# Interface mutations in a nanobody against a DUF1320 domain-containing protein

Target, DUF1320 domain-containing protein from Lentisphaerota: MGNYLDYGTLEQRMTAVRLQALCNVEGAELTGLAAAVIERAEALVDSFAAVRYQVPMTRNELLEEWTLRIAEYELYKRGPGGAVPEKIRESYRECLDRLADLSAGKLQFSTAVSQPASARGQSLDVPGGESFFDSKSMNGY

Starting binder, a nanobody (VHH): QVQLQESGGGLVQAGGSLRLSCAASGNTFRLYILGWYRQAPGKEREFVAAISRNGTTAYADSVKGRFTISRDNAKNTVYLQMNSLKPEDTAVYYCASRLGDYWGQGTQVTVSS

Modelled complex:
């Protein structure tokens, strides 16, 4: 479904009951609305990553979690009254801080294709992905 | 409930090495991503490294190449191997759930020049 986050994962993490309550719809309409929220969350992640990386990036569990937290925030924000629990808002803020670090080059993923660290040791990825743009020209953050 | 218990901190000379450990227990969902943060006196807590259950890693630029995060999923233990230590690495190091819900008590690392 998505590049970083699937609807099934979002539903498992939030529960179907909570999703239905926040979206005030069910069935195919719920799935369609949730997919749109996921797409927007992924676009936000990509807007930060595109400063230094080709987007979409290779999927990983950290990108999935950040996308999930953003999607969760957006679902609460659009729900009745627009109230977002403080825990959800704090998680969203943490994700934005890590995405800003990604844009600034202060945080880097391993570029090795899903290789466990046990055999290779370190991910000395000094190039940090060869699709870097000059960060001054990308101003994505 | 989640418990995170750090060990391995101490005093070391610049250029030396330490290995931190964090024993994690609790709901597997909340332990999916584990990591290390640090806080020096008078400074904000900063991200150091994170690792997912399948081995995806991320590092702060200031430690990349010197620190290595790893985990043993059978023991639910995450490690931080810290090499080429500098006085700037002096801080309390916290093991954390990536979800931000749980933190360990912290372990002091002091690097003398």
């Amino acid at each position: 479904m998505g590049n970083y986050l699937d609807y099934g994962t979002l539903e498992q993490r939030m529960t179907a009951v909570r999703l239905q309550a926040l979206c005030n719809v069910e069935g195919a309409e719920l799935t369609g609305l949730a997919a749109a929220v996921i797409e927007r969350a992924e676009a936000l992640v990509d807007s930060f990553a595109a400063v230094r990386y080709q987007v979409p990036m290779t999927r990983n569990e950290l990108l999935e979690e950040w996308t999930l937290r953003i999607a969760e925030y957006e679902l609460y924000k659009r729900g009745p009254g627009g109230a977002v629990p403080e825990k959800i808002r704090e998680s969203y803020r943490e994700c934005l801080d890590r995405l800003a670090d990604l844009s600034a080059g202060k945080l880097q993923f391993s570029t090795a294709v899903s290789q466990p660290a046990s055999a290779r040791g370190q991910s000395l990825d000094v190039p940090g992905g060869e699709s870097f743009f000059d960060s001054k020209s990308m101003n994505g953050y | 409930q989640v418990q995170l218990q750090e060990s391995g901190g101490g005093l070391v000379q610049a250029g030396g090495s330490l290995r931190l450990s964090c024993a994690a227990s609790g709901n597997t969902f909340r332990l999916y991503i584990l990591g290390w943060y640090r806080q020096a006196p008078g400074k904000e807590r900063e991200f150091v490294a994170a690792i997912s259950r399948n081995g995806t890693t991320a590092y702060a630029d200031s430690v990349k190449g010197r620190f290595t995060i790893s985990r043993d999923n059978a023991k639910n233990t995450v490690y931080l191997q810290m090499n080429s230590l500098k006085p700037e690495d002096t801080a309390v190091y916290y093991c954390a759930s990536r979800l931000g819900d749980y933190w360990g008590q912290g372990t002091q690392v002091t690097v003398s020049s």

## Target site and starting interface

No binder described here was made or tested; structures, contacts and effects on binding are all computed predictions.

The target site combined a helical surface with an exposed strand. The helices supplied nonpolar Leu62 and Trp66 among charged residues, notably Glu61, Glu65, Arg69 and Glu94. Leu107, Gln108 and Phe109 formed the strand, flanked by Lys106 and Ser110.

In the starting model, binder CDR1 placed Ile33 on target Leu62 and Glu65, while CDR2 residues Ser52, Arg53 and Asn54 met target Glu61. Further along CDR2, Thr57 and Tyr59 paired backbone to backbone with target Ser110 and Gln108. CDR3 reached target Arg69 through Leu99.

## CDR3 beside target Arg69

The first step tested Leu99Thr in CDR3. Bottom line on Leu99Thr: much poorer predicted binding, and the starting design remained the incumbent. Leu99 had packed against target Arg69 and hydrogen-bonded to it through its backbone. With threonine, the binder could not be placed reliably, so no new contacts could be read. A likely reason is that the smaller, more polar side chain gave up nonpolar contact.

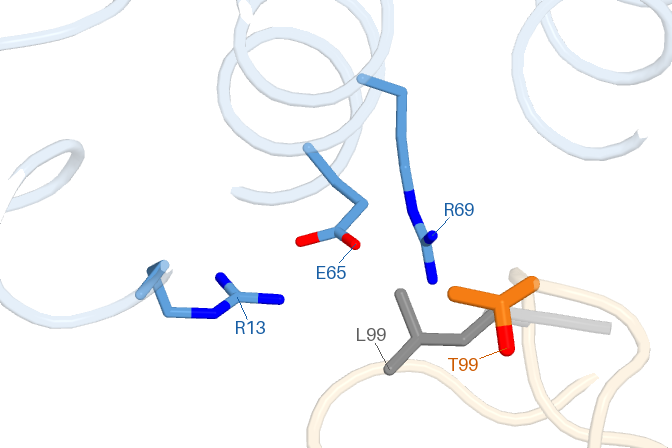
Leu99Thr in close-up, with the old side chain in gray, the new one in orange, and target residues Arg13, Glu65 and Arg69 in blue. In every panel, a dashed line is a polar contact in that particular model; the description keeps to bonds found in a majority of the models.

## CDR2 over the nonpolar patch

The next step tested Ala58Ile in CDR2. The effect of Ala58Ile on predicted binding was strongly positive, and it became the incumbent. Ala58 had touched only target Leu107 and Phe109; Ile58 also reached Leu62, Trp66 and Gln108. The larger nonpolar side chain probably suited this greasy surface better. Elsewhere, binder Thr56 gained contact with target Phe109, and binder Asp101 a hydrogen bond to target Ser91.

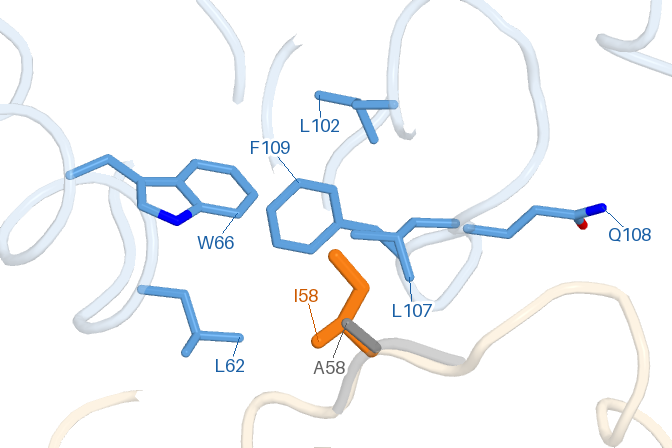
Ala58Ile beside target residues Leu62, Trp66, Leu102, Leu107, Gln108 and Phe109.

The following step combined Ile33Leu plus Ile58Met. In this binder, Ile33Leu plus Ile58Met was predicted to reduce binding, and the incumbent was kept. Both new side chains touched the same target residues as before. Binder Tyr32 gained a hydrogen bond to target Glu65, but binder Arg98 lost its salt bridge with that residue. The lost charge pairing may have contributed, though the contacts did not show which mutation was responsible.

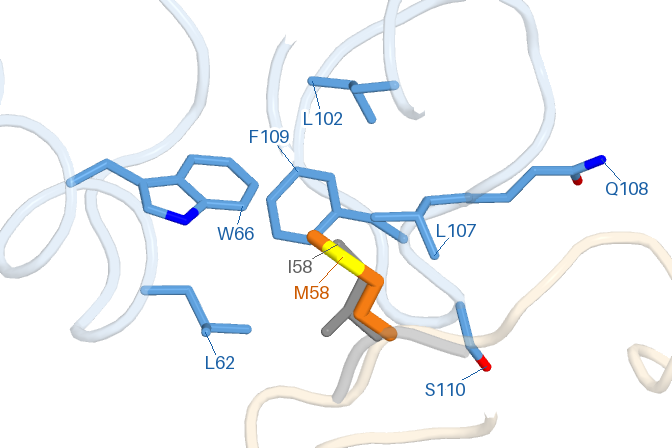
Ile58Met beside target residues Leu62, Trp66, Leu102, Leu107, Gln108, Phe109 and Ser110.

Tyr32Asn plus Ile58Gln came next, pairing a CDR1 change with one in CDR2. Bottom line on Tyr32Asn plus Ile58Gln: much poorer predicted binding, so neither was carried forward. Tyr32 had made only marginal contact with target Glu61, whereas Ile58 lay across the nonpolar patch. No trustworthy placement was obtained for the variant. Polar glutamine in a largely nonpolar setting is a plausible cause, but the two effects could not be separated.

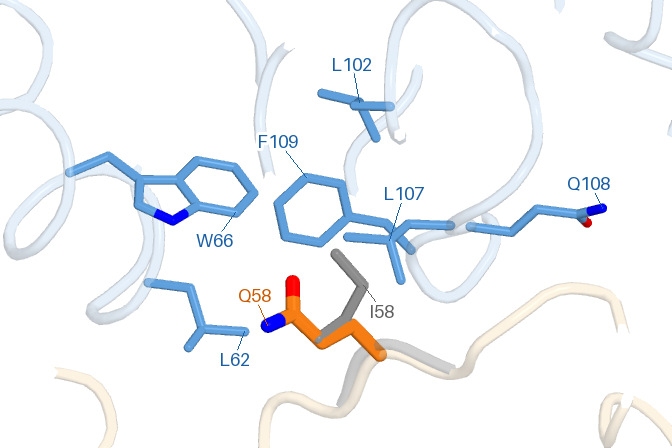
Ile58Gln beside target residues Leu62, Trp66, Leu102, Leu107, Gln108 and Phe109.

## The loops around target Glu61

This step joined Ser52Asn plus Arg53Ser in CDR2 with Asp101Leu in CDR3. The predicted effect of Ser52Asn plus Arg53Ser plus Asp101Leu on binding was strongly negative, and the incumbent stood. Ser52 had hydrogen-bonded to target Glu61, and Arg53 had formed a salt bridge with it; Asp101 had formed another with target Arg69. The new interface could not be modelled with confidence. Serine and leucine carry no charge, so neither salt bridge could survive, which may explain much of the loss.

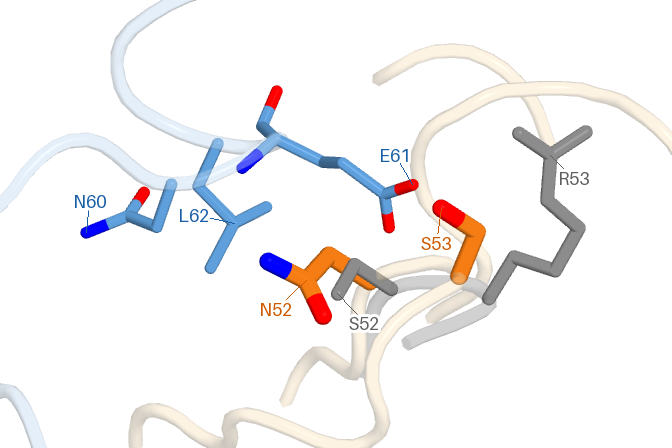
Ser52Asn and Arg53Ser beside target residues Asn60, Glu61 and Leu62.

Phe29Leu plus Ile33Leu in CDR1 were then combined with Thr56Lys in CDR2. In this binder, Phe29Leu plus Ile33Leu plus Thr56Lys was predicted to reduce binding greatly, and the incumbent was retained. Phe29 had packed on target Arg13, Ile33 on Leu62 and Glu65, and Thr56 on Asn60, Leu62 and Phe109. The model gave no dependable arrangement for the replacements. A charged lysine near Leu62 and Phe109 may have fitted poorly, but the combination hid each mutation's share.

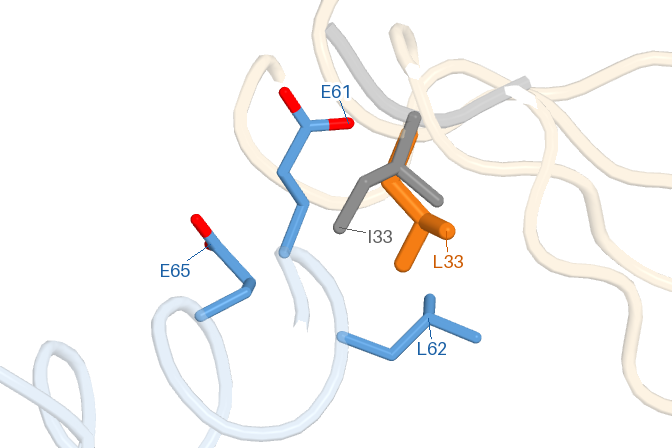
Ile33Leu beside target residues Glu61, Leu62 and Glu65.

## CDR3 between target Arg69 and Glu94

Asn54Arg in CDR2 was tested with Arg98Asp plus Gly100Tyr in CDR3. Bottom line on Asn54Arg plus Arg98Asp plus Gly100Tyr: predicted binding essentially unaffected, and the incumbent stayed in place. Arg54 kept Asn54's packing and backbone hydrogen bond at target Glu61. Asp98 kept the backbone hydrogen bond to target Arg69 but lost binder Arg98's salt bridge with target Glu65. Tyr100, replacing a glycine without steady target contact, packed on and hydrogen-bonded to target Glu94. These gains and losses may have roughly balanced.

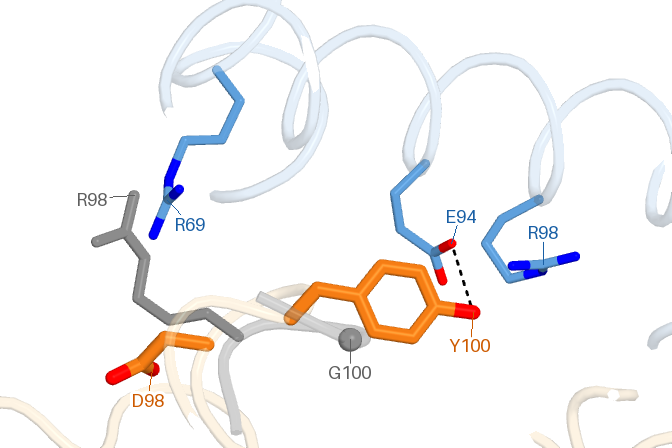
Arg98Asp and Gly100Tyr beside target residues Arg69, Glu94 and Arg98.

## CDR1 and CDR2 at target Glu61

Tyr32Asn returned, now with Ser52His. The effect of Tyr32Asn plus Ser52His on predicted binding was strongly negative, and neither was adopted. Tyr32 had lain at the margin of target Glu61, while Ser52 had packed on and hydrogen-bonded to it. The predicted pose became unreliable. Losing the aromatic ring at position 32 may have mattered, but the bulkier histidine was an equally possible cause.

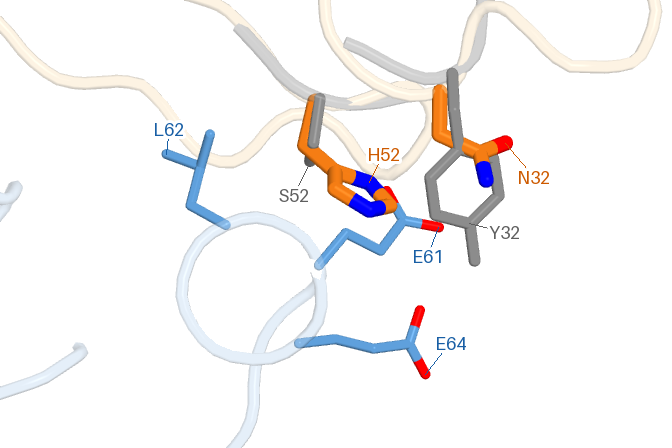
Tyr32Asn and Ser52His beside target residues Glu61, Leu62 and Glu64.

The next step joined Tyr32Ala plus Ile33Trp in CDR1 with Asn54Gln in CDR2. In this binder, Tyr32Ala plus Ile33Trp plus Asn54Gln was predicted to reduce binding greatly, leaving the incumbent unchanged. Ile33 had packed on target Leu62 and Glu65, and Asn54 had met Glu61 through packing and a backbone hydrogen bond. No credible new contacts emerged. Tryptophan's much greater size may have been hard to accommodate at position 33, although this was not tested alone.

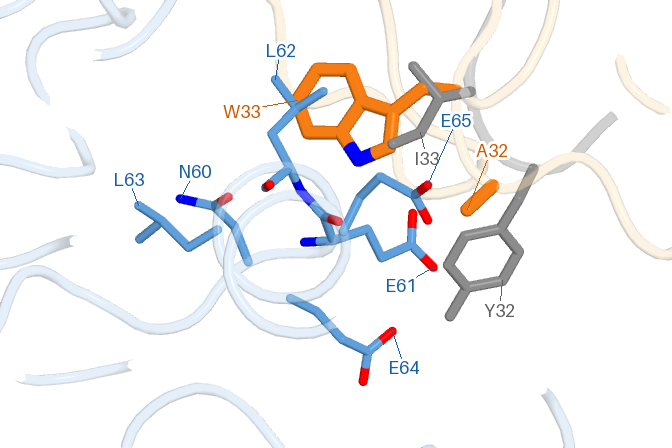
Tyr32Ala and Ile33Trp beside target residues Asn60, Glu61, Leu62, Leu63, Glu64 and Glu65.

Ser52Asp in CDR2 was then paired with Leu99Ala in CDR3. Bottom line on Ser52Asp plus Leu99Ala: improved predicted binding, and both entered the incumbent. Ser52 had hydrogen-bonded to target Glu61; Asp52 instead hydrogen-bonded to that residue's backbone, despite the nearby like charge. Leu99 had packed on target Trp66, while Ala99 only grazed Arg69 and Glu94. Binder Ile33 gained packing on Glu61, but Asn54 lost its contacts there. The contacts alone did not clearly explain the net gain.

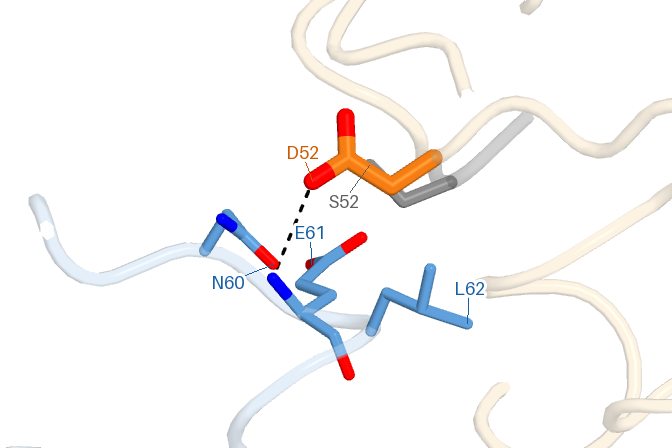
Ser52Asp beside target residues Asn60, Glu61 and Leu62.

## The nonpolar patch and the neighboring strand

Ile33Asn plus Ile58Asn altered CDR1 and CDR2 together. The predicted effect of Ile33Asn plus Ile58Asn on binding was strongly negative, and the incumbent was kept. Ile33 had packed on target Glu61, Leu62 and Glu65, and Ile58 on Leu62, Trp66, Leu107, Gln108 and Phe109. The variant's interface could not be resolved. Replacing two nonpolar side chains with polar ones probably weakened the shared contact with Leu62.

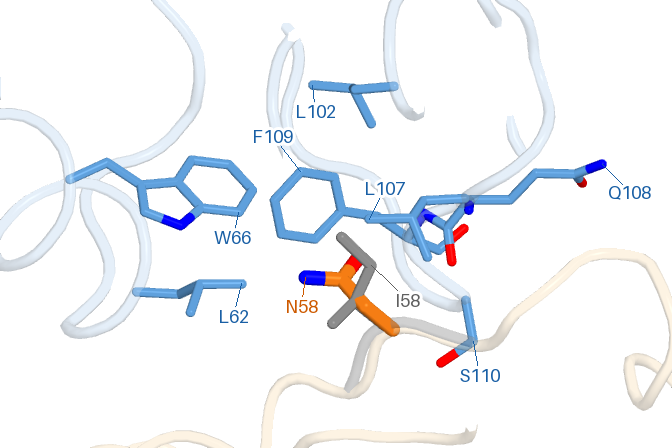
Ile58Asn beside target residues Leu62, Trp66, Leu102, Leu107, Gln108, Phe109 and Ser110.

Tyr32Arg in CDR1 was next combined with Asp52Val plus Tyr59Arg in CDR2. In this binder, Tyr32Arg plus Asp52Val plus Tyr59Arg was predicted to reduce binding greatly, and none was carried forward. Tyr32 had packed on target Glu61, and Tyr59 on Ser110 while pairing through its backbone with Gln108. The replacements left the binding pose uncertain. Valine could not make the side-chain hydrogen bond that Asp52 had formed, one possible contributor among three changes.

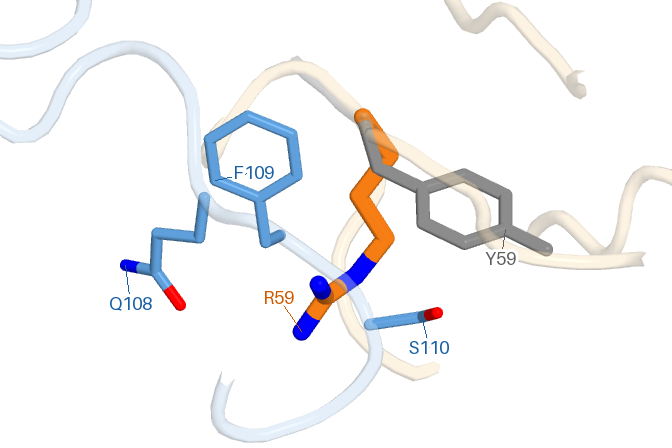
Tyr59Arg beside target residues Gln108, Phe109 and Ser110.

A milder pair, Ile33Val plus Tyr59Phe, followed. Bottom line on Ile33Val plus Tyr59Phe: predicted binding essentially unaffected, so the incumbent remained. Val33 kept contact with target Glu61 and Leu62 but lost Glu65. Phe59 preserved both the backbone pairing with Gln108 and the packing on Ser110. Retaining nonpolar character at 33 and an aromatic ring at 59 probably limited the disturbance.

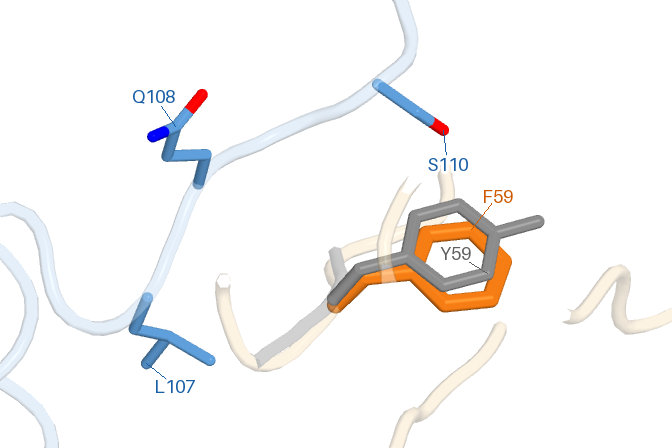
Tyr59Phe beside target residues Leu107, Gln108 and Ser110.

## CDR3 beside target Trp66 and Ser91

This step combined Ile33Leu in CDR1, Thr57Ser in CDR2 and Arg98Leu in CDR3. The effect of Ile33Leu plus Thr57Ser plus Arg98Leu on predicted binding was positive, and all three entered the incumbent. Leu33 held target Glu61 and Leu62 but lost Glu65, while Ser57 preserved every hydrogen bond to Ser110. Binder Arg98 had paired with target Glu65 but sat near like-charged Arg13 and Arg69; Leu98 packed on Leu62, Glu65 and Trp66. Nonpolar contact there may have outweighed the lost salt bridge, though the gain belonged to the combination. Ala99 also gained a backbone hydrogen bond to target Ser91.

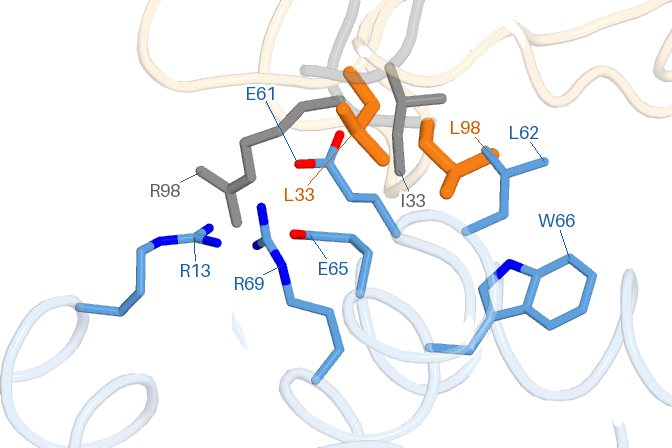
Arg98Leu and Ile33Leu beside target residues Arg13, Glu61, Leu62, Glu65, Trp66 and Arg69.

Ala99Met was tested alone in CDR3. In this binder, Ala99Met was predicted to reduce binding, and Ala99 was retained. Ala99 had packed on target Arg69 and Ser91 and hydrogen-bonded to Ser91 through its backbone. Met99 reached Trp66, Glu94 and Cys95 instead, while binder Leu98 lost its packing on Leu62 and Trp66. The larger side chain probably disrupted more useful contact than it added.

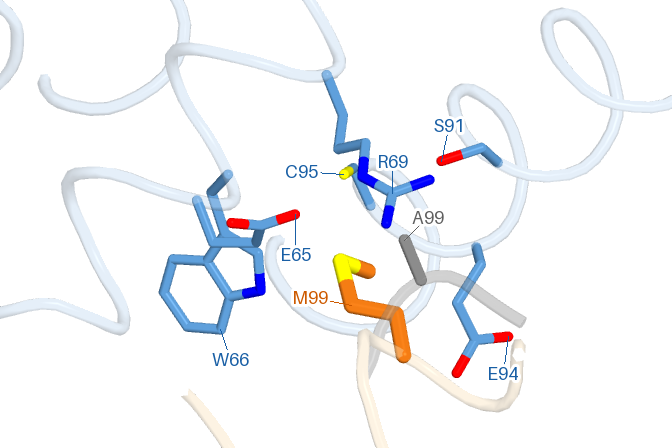
Ala99Met beside target residues Glu65, Trp66, Arg69, Ser91, Glu94 and Cys95.

## The overall best design

The overall best was the incumbent carrying Ile33Leu, Ser52Asp, Thr57Ser, Ala58Ile, Arg98Leu and Leu99Ala. Its predicted binding was far better than the starting design's, with a confidently modelled interface.

Final binder: QVQLQESGGGLVQAGGSLRLSCAASGNTFRLYLLGWYRQAPGKEREFVAAIDRNGTSIYADSVKGRFTISRDNAKNTVYLQMNSLKPEDTAVYYCASLAGDYWGQGTQVTVSS

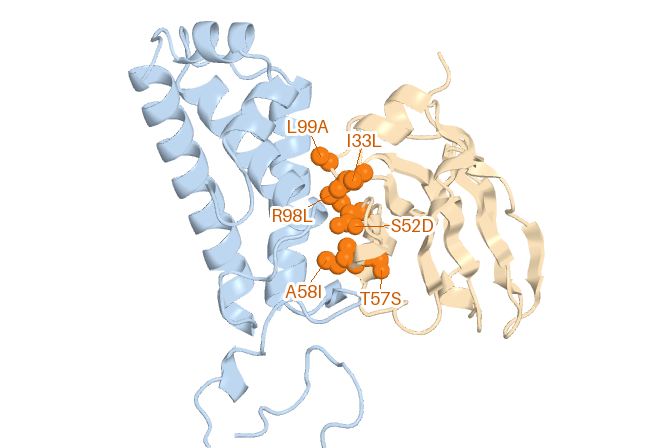
The whole final complex, with the target in pale blue, the binder in pale orange, and side chains that differ from the start as orange spheres.

## What this target wants from a binder

The predictions favored a nonpolar center bordered by polar contacts. Position 58 carried the clearest lesson: isoleucine far surpassed alanine when tested alone, spanning target Leu62, Trp66, Leu107 and Phe109. Methionine, glutamine and asparagine there appeared only in losing combinations. Position 33 favored a medium-sized nonpolar residue, with leucine in the final design and valine tolerated; asparagine and tryptophan were best avoided, though neither was isolated. Leucine at 98 extended the nonpolar contact, but its benefit came with other changes.

At position 99, threonine and methionine each lost when tested alone, against different incumbents. Small alanine suited the final setting beside target Arg69 and Ser91. Around target Glu61, the best design used Asp52 and positively charged Arg53. Every set that removed Tyr32 fared far worse, so keeping that aromatic residue was prudent, if unproven.

Along the strand, the backbone pairing of positions 57 and 59 with target Ser110 and Gln108 merited protection. Serine served at 57, and an aromatic residue at 59. Asp101, which faced target Arg69, was also worth keeping. The main things to avoid were polar side chains over the nonpolar patch and excess bulk at position 99.